Side-chain swaps in a nanobody against a bacterial BAG domain-containing protein

The target is a BAG domain-containing protein from bacteria, and the sequence used may be just one domain of it. Its site is helical, with hydrophobic side chains set among acidic and basic ones. All structures and binding outcomes here are computed predictions, and none comes from an assay.

Target sequence: MSKEIEEIRSQIDGLVEKVADLAMQDLRDTISAGEEKSSFKEKQLVRVRRSLEKASHLLLGLDE

Starting nanobody: QVQLVESGGGSVQPGGSLRLSCVVSGYTISGATMGWFRQVPGKGLEWVSGIRGSRGTAYYADSVKGRFTISQDNAKNTVYLQMNSLKPEDTAMYYCAALIFYPGGDSYYVYWGKGTQVTVSS

Backbone model:
Amino acid sequence: MSKEIEEIRSQIDGLVEKVADLAMQDLRDTISAGEEKSSFKEKQLVRVRRSLEKASHLLLGLDE
Amino acid sequence: QVQLVESGGGSVQPGGSLRLSCVVSGYTISGATMGWFRQVPGKGLEWVSGIRGSRGTAYYADSVKGRFTISQDNAKNTVYLQMNSLKPEDTAMYYCAALIFYPGGDSYYVYWGKGTQVTVSS
């Protein structure tokens, strides 16, 4: 169980990092368009990141 | 409390090189997504390059790919932009930016430096 759990957690951690990439991409796109930052898209990216971090934490509890 | 300070700008001839530095205080860059943007007077900001601090993965705008290299030194909490084969169209104010997700926060935050001027002219 612990090896498979570690693999899943590693993949989730990779997805958390990709959410930060999406946030930077949204910043550059917003700036290029001359627009103000979207509150909705920002909140959704934060929620996605938090959900992934929570899932990773829950898996850690199974490996104890 | 997060502060970014750029340096290393200056004047060079076309084909020259410059290395910009962005020293970060108040946050560890390995936990941030760092980027460089530039602004030509009278035009909007343009994204130049980014680096993900946790893995050091670098990204570039097409206009600078192959000429610019972004890197980081975690011991100095500093991000660099090596600019080679500079062209007059690279003339701009260059800004360092940090995008940070805080644990338990409702937002991510973007912090900006004051900029460093790069001038490429014959």
């Amino acid at each position: 169980m612990s090896k498979e759990i570690e693999e899943i957690r590693s993949q989730i951690d990779g997805l958390v990092e990709k959410v930060a990439d999406l946030a930077m991409q949204d910043l550059r796109d917003t700036i290029s368009a001359g627009e103000e930052k979207s509150s909705f898209k920002e909140k959704q990216l934060v929620r996605v990141r938090r959900s992934l971090e929570k899932a990773s934490h829950l898996l850690l509890g199974l490996d104890e | 409390q997060v502060q970014l300070v750029e340096s290393g700008g200056g004047s060079v001839q076309p084909g020259g090189s410059l290395r910009l530095s962005c020293v970060v205080s108040g946050y560890t860059i390995s936990g941030a997504t760092m980027g460089w943007f530039r602004q030509v007077p009278g035009k909007g900001l343009e994204w130049v390059s980014g680096i993900r601090g946790s893995r050091g993965t670098a990204y570039y705008a097409d206009s600078v790919k192959g000429r610019f290299t972004i890197s980081q030194d975690n011991a100095k909490n500093t991000v660099y932009l090596q600019m080679n084969s500079l062209k007059p169209e690279d003339t701009a104010m260059y800004y360092c930016a940090a995008l940070i997700f805080y644990p338990g926060g409702d937002s991510y935050y973007v912090y900006w430096g004051k900029g460093t001027q790069v001038t490429v002219s014959s």

Residues are numbered sequentially along each chain, not by an antibody scheme. Each trial makes one swap in the working design, the best nanobody so far, and is compared with it.

Trial 1 makes the swap Tyr108Asp in the binder's CDR3 loop, where the tyrosine lies against the target's Ala23, Lys37, Glu42 and Leu45. Is the variant predicted to bind worse than the working design?

Result: Yes, far worse, and the swap is dropped. The nanobody can no longer be placed reliably on the target. Aspartate probably covers too little of the hydrophobic patch, and it would bring a negative charge near Glu42.

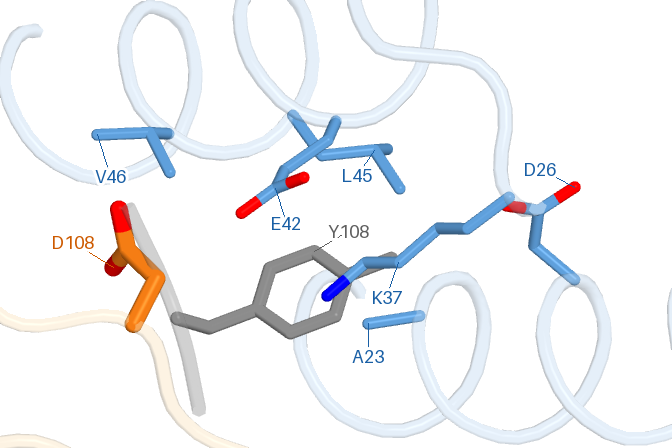
Tyr108Asp laid onto the earlier pose near Ala23, Lys37, Glu42 and Leu45, with the old side chain gray, the new one orange and target residues blue. Dashes in these pictures mark polar contacts in a single prediction; the text counts only contacts that most of the models share.

Trial 2 tries Ser54Gly in CDR2, where the serine hydrogen-bonds to the target's Glu17. Is predicted binding gained or reduced?

Result: Neither; it is about the same, and serine stays. Glycine makes no lasting contact with the target, so that hydrogen bond seems to contribute little.

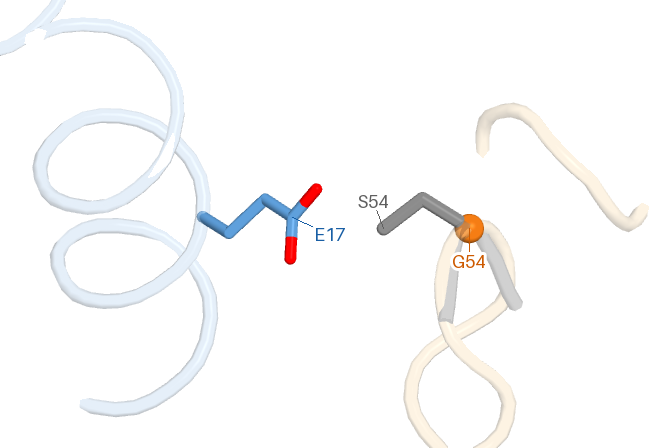
Ser54Gly beside the target's Glu17.

Trial 3 is Tyr108Leu, replacing the CDR3 ring that meets the target's Ala23, Lys37, Glu42 and Leu45. Briefly, what does it do to modelled binding?

Result: It impairs it, and tyrosine is kept. No dependable bound arrangement emerges. Leucine is hydrophobic but shorter and branched, which suggests that the patch also needs the ring's reach or flat shape.

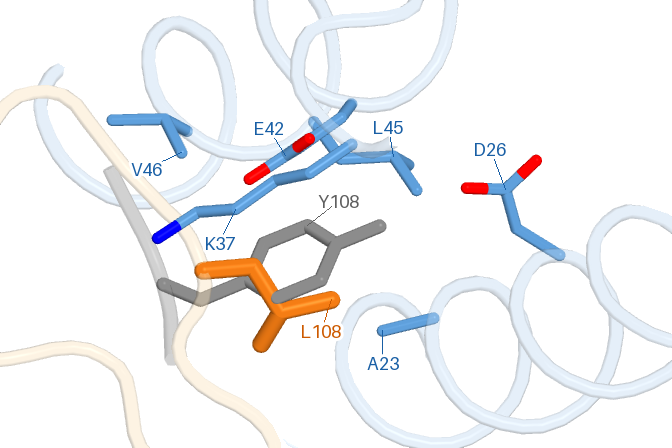
Tyr108Leu with the target's Ala23, Lys37, Glu42 and Leu45.

Trial 4 brings Arg52Thr to CDR2. The arginine rests against the target's Glu17 and forms salt bridges with Glu17 and Asp21. Does the prediction class the variant as stronger, weaker or unchanged?

Result: Stronger, and Thr52 enters the working design. Threonine still touches Glu17 and hydrogen-bonds to Asp21. The binder's Arg55 gains a backbone hydrogen bond to Glu17, while its Trp112 loses contact with the target's Leu27. A compact side chain may let the loop settle more snugly, outweighing the lost salt bridges.

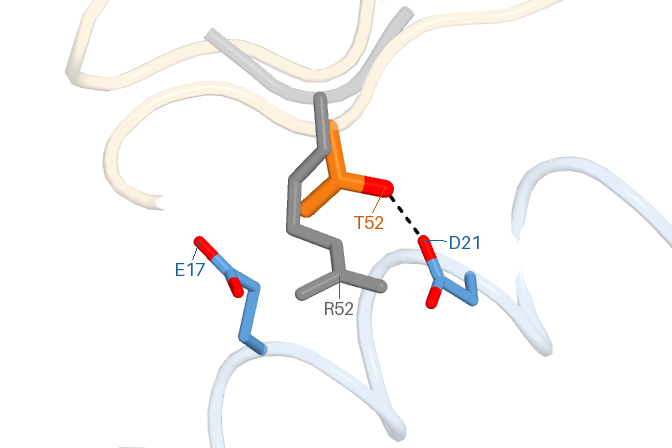
Arg52Thr beside the target's Glu17 and Asp21.

Trial 5 concerns Tyr108Glu, at the CDR3 position facing the target's Ala23, Lys37, Glu42 and Leu45. What happens to predicted affinity?

Result: It falls steeply, so the swap is discarded. The position of the nanobody becomes uncertain. Glutamate reaches farther than aspartate, but any attraction to Lys37 apparently cannot make up for the missing ring.

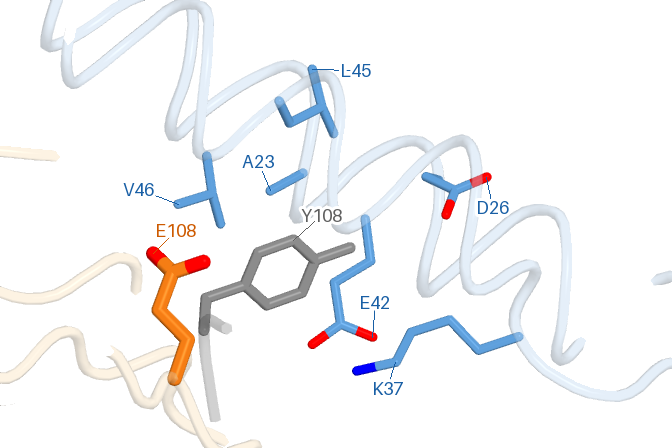
Tyr108Glu laid onto the earlier pose near the target's Ala23, Lys37, Glu42 and Leu45.

Trial 6 makes the CDR3 swap Ser107Ile, removing a hydroxyl that hydrogen-bonds to the target's Glu42. Is this variant expected to bind worse than the working design?

Result: No, they are comparable, and serine remains. Isoleucine leans against Glu42 instead, and this nonpolar contact seems to be an even trade for the hydrogen bond.

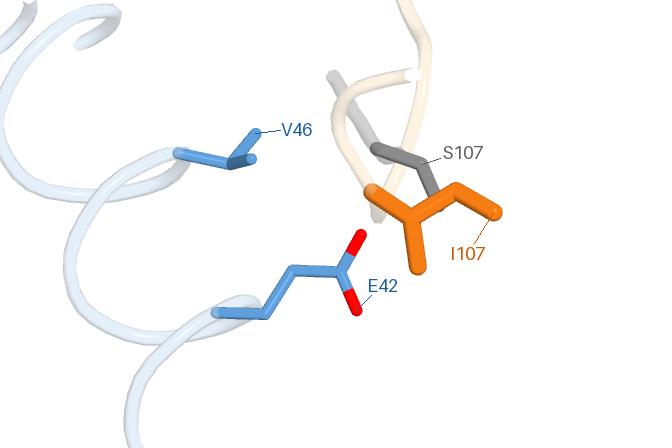
Ser107Ile with the target's Glu42 and Val46.

Trial 7 applies Tyr108Leu again, now with Thr52 in the binder. The tyrosine still sits against the target's Ala23, Lys37, Glu42 and Leu45. Is computed binding gained or reduced?

Result: Greatly reduced, and the working design stands. Once more the complex has no trustworthy arrangement. The change in CDR2 evidently does not relieve the dependence on this CDR3 tyrosine.

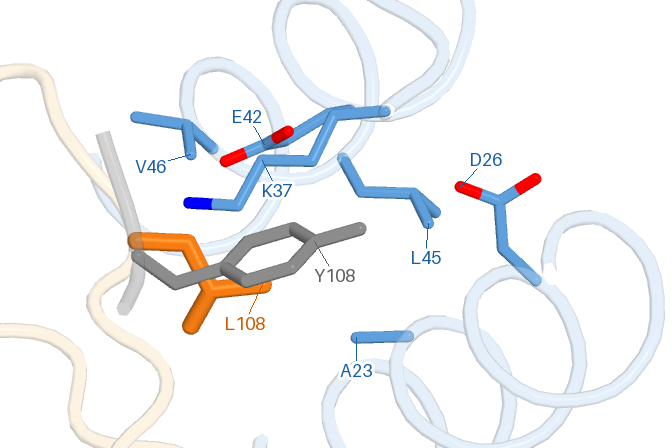
Tyr108Leu in the Thr52 design, near the target's Ala23, Lys37, Glu42 and Leu45.

Trial 8 tries Thr52Lys in CDR2, where threonine touches the target's Glu17 and hydrogen-bonds to Asp21. In short, how does it affect predicted binding?

Result: It impairs it, so threonine stays. Lysine lies against Asp21 and forms a salt bridge with it, and the binder's Asp106 gains one with the target's Arg50. However, the binder's Arg55 loses its backbone hydrogen bond to Glu17, and its Tyr59 loses both a hydrogen bond and packing with Asp21. As with arginine, a long side chain here may cost its neighbors more than its charge earns.

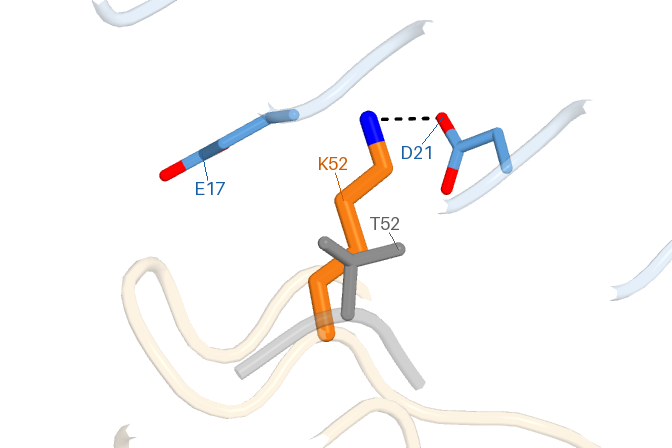
Thr52Lys beside the target's Glu17 and Asp21.

Trial 9 is Arg55Lys in CDR2. The arginine hydrogen-bonds to the backbone of the target's Ser10 and holds Glu17 through packing, a salt bridge and a backbone hydrogen bond. Which bin does the prediction choose: stronger binder, weaker binder or no change?

Result: Essentially no change, and arginine is retained. Lysine only grazes Glu17. The lost interactions seem to be worth little, perhaps because water competes for them at the edge of the site.

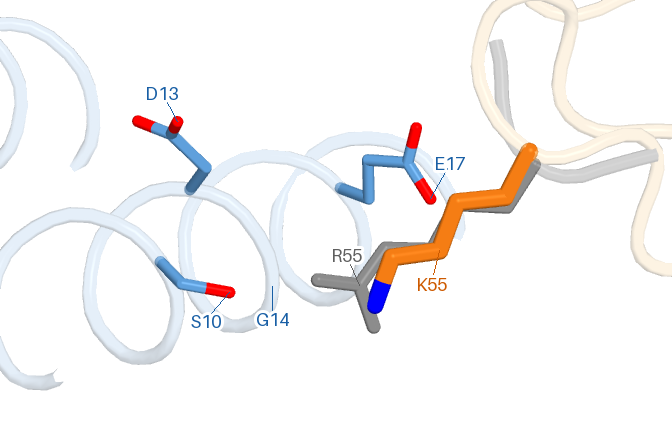
Arg55Lys with the target's Ser10, Asp13, Gly14 and Glu17.

Trial 10 introduces Tyr108Arg, exchanging the ring beside the target's Ala23, Lys37, Glu42 and Leu45 for a positive side chain. What happens to the expected affinity?

Result: It drops sharply, and the swap is rejected. No reliable binding position is found. Arginine has length and could in principle pair with Glu42, yet neither charge serves here, nor does leucine. The likeliest requirement is the broad aromatic surface.

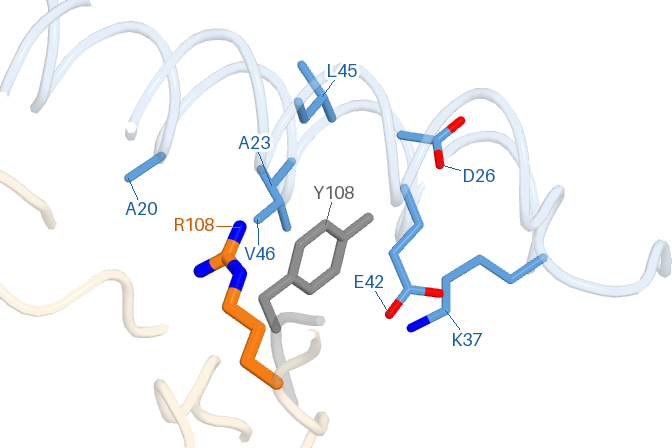
Tyr108Arg laid onto the earlier pose near the target's Ala23, Asp26, Lys37, Glu42 and Leu45.

Trial 11 makes the swap Gly53Lys in CDR2, where glycine only brushes the target's Glu17. Is the variant modelled as binding worse than the working design?

Result: No, it is better, and Lys53 is carried forward. Lysine lies along Glu17 and Ala20, forms a salt bridge with Glu17 and makes a backbone hydrogen bond to Asp21. The binder's Ser54 trades its hydrogen bond to Glu17 for packing against Glu17 and Lys18 and a backbone hydrogen bond to Asp21. Its Thr52 gives up the Glu17 contact and the Asp21 hydrogen bond. The gain probably comes from this reseating of the loop together with the new side chain.

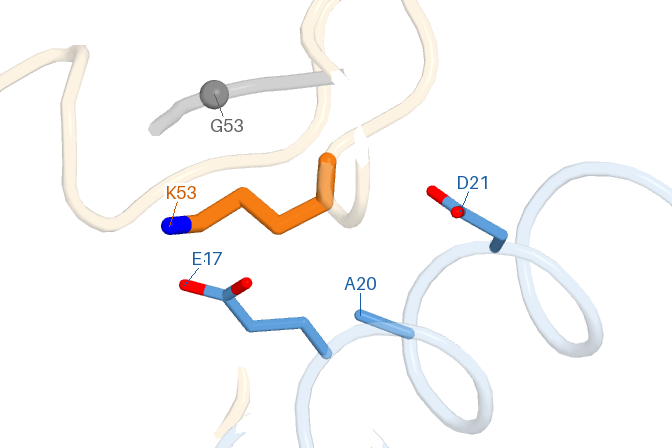
Gly53Lys, with the old binder laid onto the new pose, near the target's Glu17, Ala20 and Asp21.

Trial 12 tries Tyr59Phe, removing the hydroxyl from a CDR2 ring that now rests on the target's Arg28. Is predicted binding gained or reduced?

Result: Much reduced, and tyrosine stays. Phenylalanine meets Asp21 instead, and the binder's Tyr108 gains a hydrogen bond to the target's Asp26. The binder's Lys53 and Ser54 both lose their packing against Glu17, and Lys53 loses its backbone hydrogen bond to Asp21. A shift of CDR2 may be the cause, but the contacts do not explain why so small a change would provoke it.

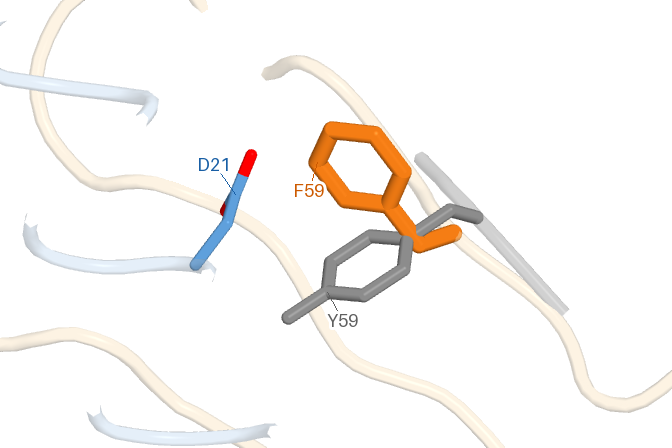
Tyr59Phe, with the old binder laid onto the new pose, beside the target's Asp21.

Trial 13 is Ser54Tyr in CDR2. Serine now touches the target's Glu17 and Lys18 and hydrogen-bonds to Asp21 through both backbone and side chain. Briefly, what is the effect on computed binding?

Result: It improves it, and Tyr54 joins the working design. Tyrosine gives up the side-chain hydrogen bond, keeps the other contacts and extends to the target's Gly14. Glycine leaves an open spot on a helix that a ring can cover. Since removing the serine side chain earlier made little difference, the added surface is the likely benefit.

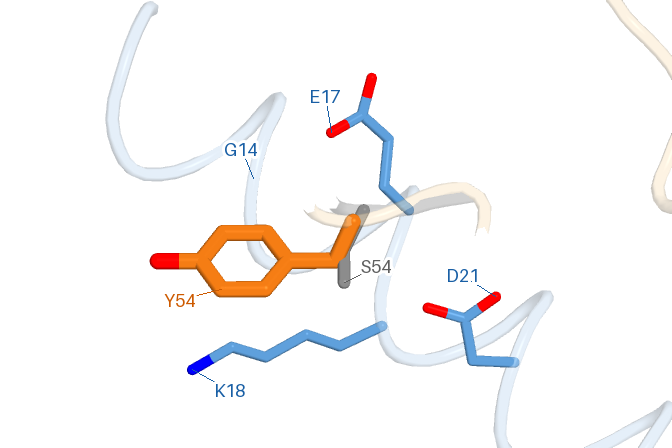
Ser54Tyr with the target's Gly14, Glu17, Lys18 and Asp21.

Trial 14 brings Gly105Met to CDR3, where glycine makes only glancing contact with the target's Val46 and Arg50. Is the predicted binder stronger, weaker or unchanged?

Result: About unchanged, so glycine remains. Met105 makes a backbone hydrogen bond to Arg50, and the binder's Tyr108 gains one to the target's Glu42. The methionine side chain itself seems to find nothing useful to cover.

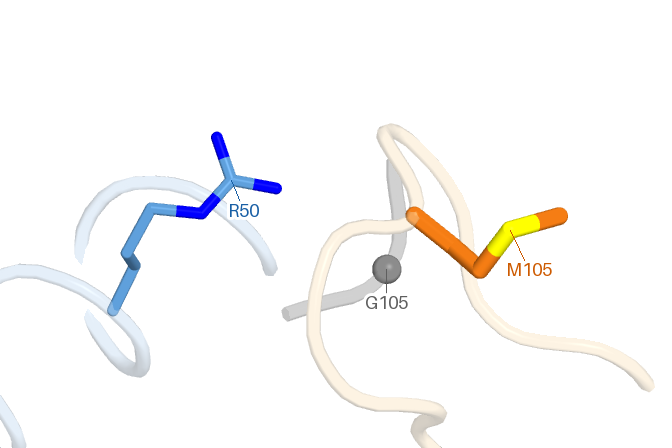
Gly105Met beside the target's Arg50.

Trial 15 tries Gly105Ala, adding just a methyl group to the same glycine near the target's Val46 and Arg50. What happens to modelled affinity?

Result: It holds steady, and the swap is not adopted. Alanine makes the same backbone hydrogen bond to Arg50 as methionine, suggesting that side-chain size matters little here.

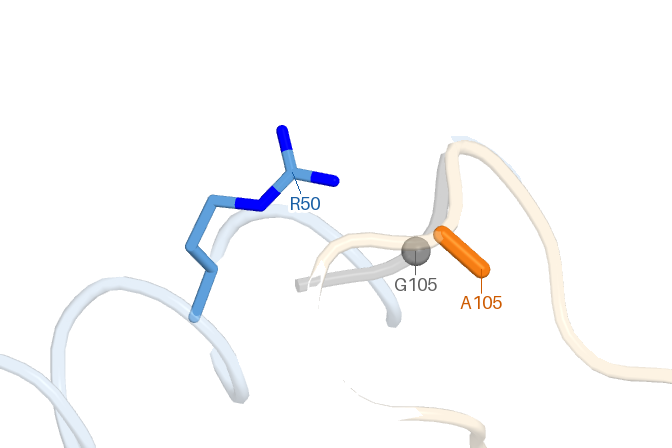
Gly105Ala beside the target's Arg50.

Trial 16 makes the CDR2 swap Tyr59Met. By now the tyrosine only skims the target's Met24 and Arg28. Is the variant predicted to bind worse than the working design?

Result: No, the two are comparable, and tyrosine is kept. Methionine keeps just a faint contact with Arg28. With Tyr54 present, neither ring nor hydroxyl appears essential at position 59, so the phenylalanine result is no proof that the hydroxyl is needed.

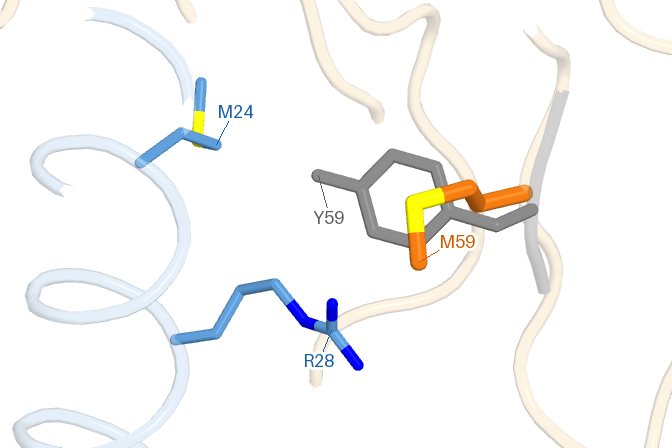
Tyr59Met with the target's Met24 and Arg28.

Trial 17 is Val110Phe in CDR3, where valine sits against the target's Leu27. Is expected binding gained or reduced?

Result: Heavily reduced, and valine stays. The prediction no longer settles on a dependable complex. Both side chains are hydrophobic, so the likely trouble is size, with the ring crowding a space that valine already fills.

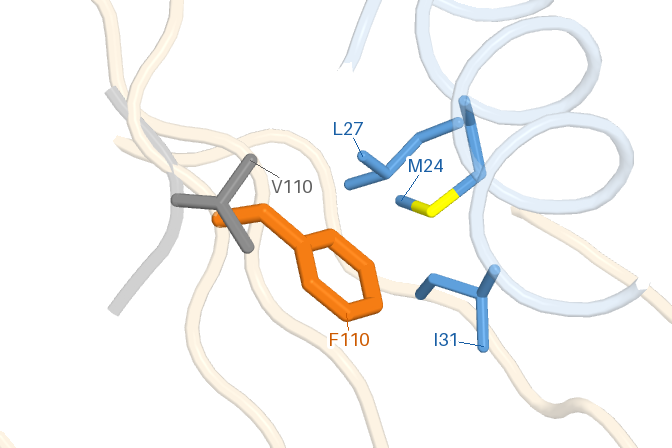
Val110Phe near the target's Met24, Leu27 and Ile31.

Trial 18 tries Thr52Tyr in CDR2, where threonine now rests against the target's Asp21. In brief, what does it do to predicted binding?

Result: It impairs it severely, and threonine is retained. Tyrosine contacts the target's Ala20 and Met24 instead, and the binder's Trp112 loses Leu27. The ring probably forces the binder to sit differently, which fits threonine's advantage over the larger arginine and lysine.

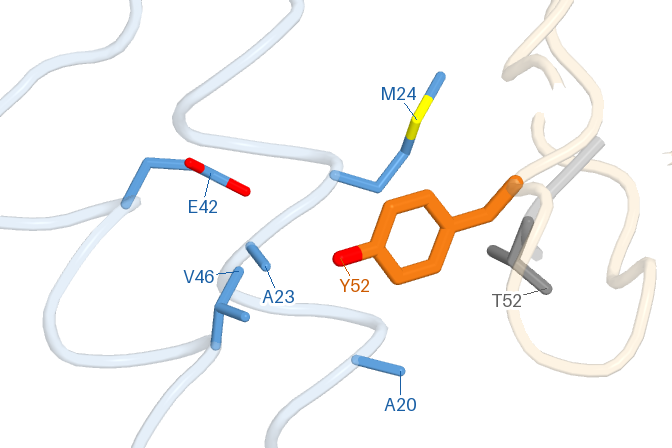
Thr52Tyr, with the old binder laid onto the new pose, near the target's Ala20, Ala23 and Met24.

The best design overall carries Arg52Thr, Gly53Lys and Ser54Tyr, three adjacent swaps in CDR2. It is predicted to bind far better than the starting nanobody, with a confidently modelled interface.

Final sequence: QVQLVESGGGSVQPGGSLRLSCVVSGYTISGATMGWFRQVPGKGLEWVSGITKYRGTAYYADSVKGRFTISQDNAKNTVYLQMNSLKPEDTAMYYCAALIFYPGGDSYYVYWGKGTQVTVSS

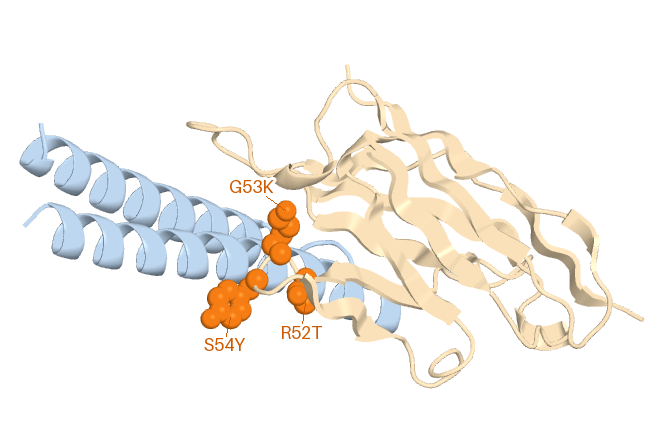
The whole final complex, with the target pale blue, the binder pale orange and the side chains that differ from the start as orange spheres.

What does this target want from a binder? The predictions favor a close-fitting, largely hydrophobic center, with the binder's Tyr108 against the target's Ala23, Glu42 and Leu45, and the compact Val110 against Leu27. The binder's Thr33, Leu99 and Phe101 and its framework residues Phe37, Leu45, Trp47 and Trp112 cover the surface around the target's Ala23, Met24, Leu27, Arg28, Ile31 and Val46, although none of these binder residues is varied.

Opposite the target's acidic Glu17 and Asp21, the predictions favor a small polar residue at binder position 52, lysine at 53 and tyrosine at 54, with the backbone of the latter two hydrogen-bonding to Asp21. Positions 55, 105 and 107 tolerate the swaps tried, as does 59 with methionine. The predictions argue against charge or leucine at 108, phenylalanine at 110 or 59, and long or bulky side chains at 52, even ones that offer a salt bridge.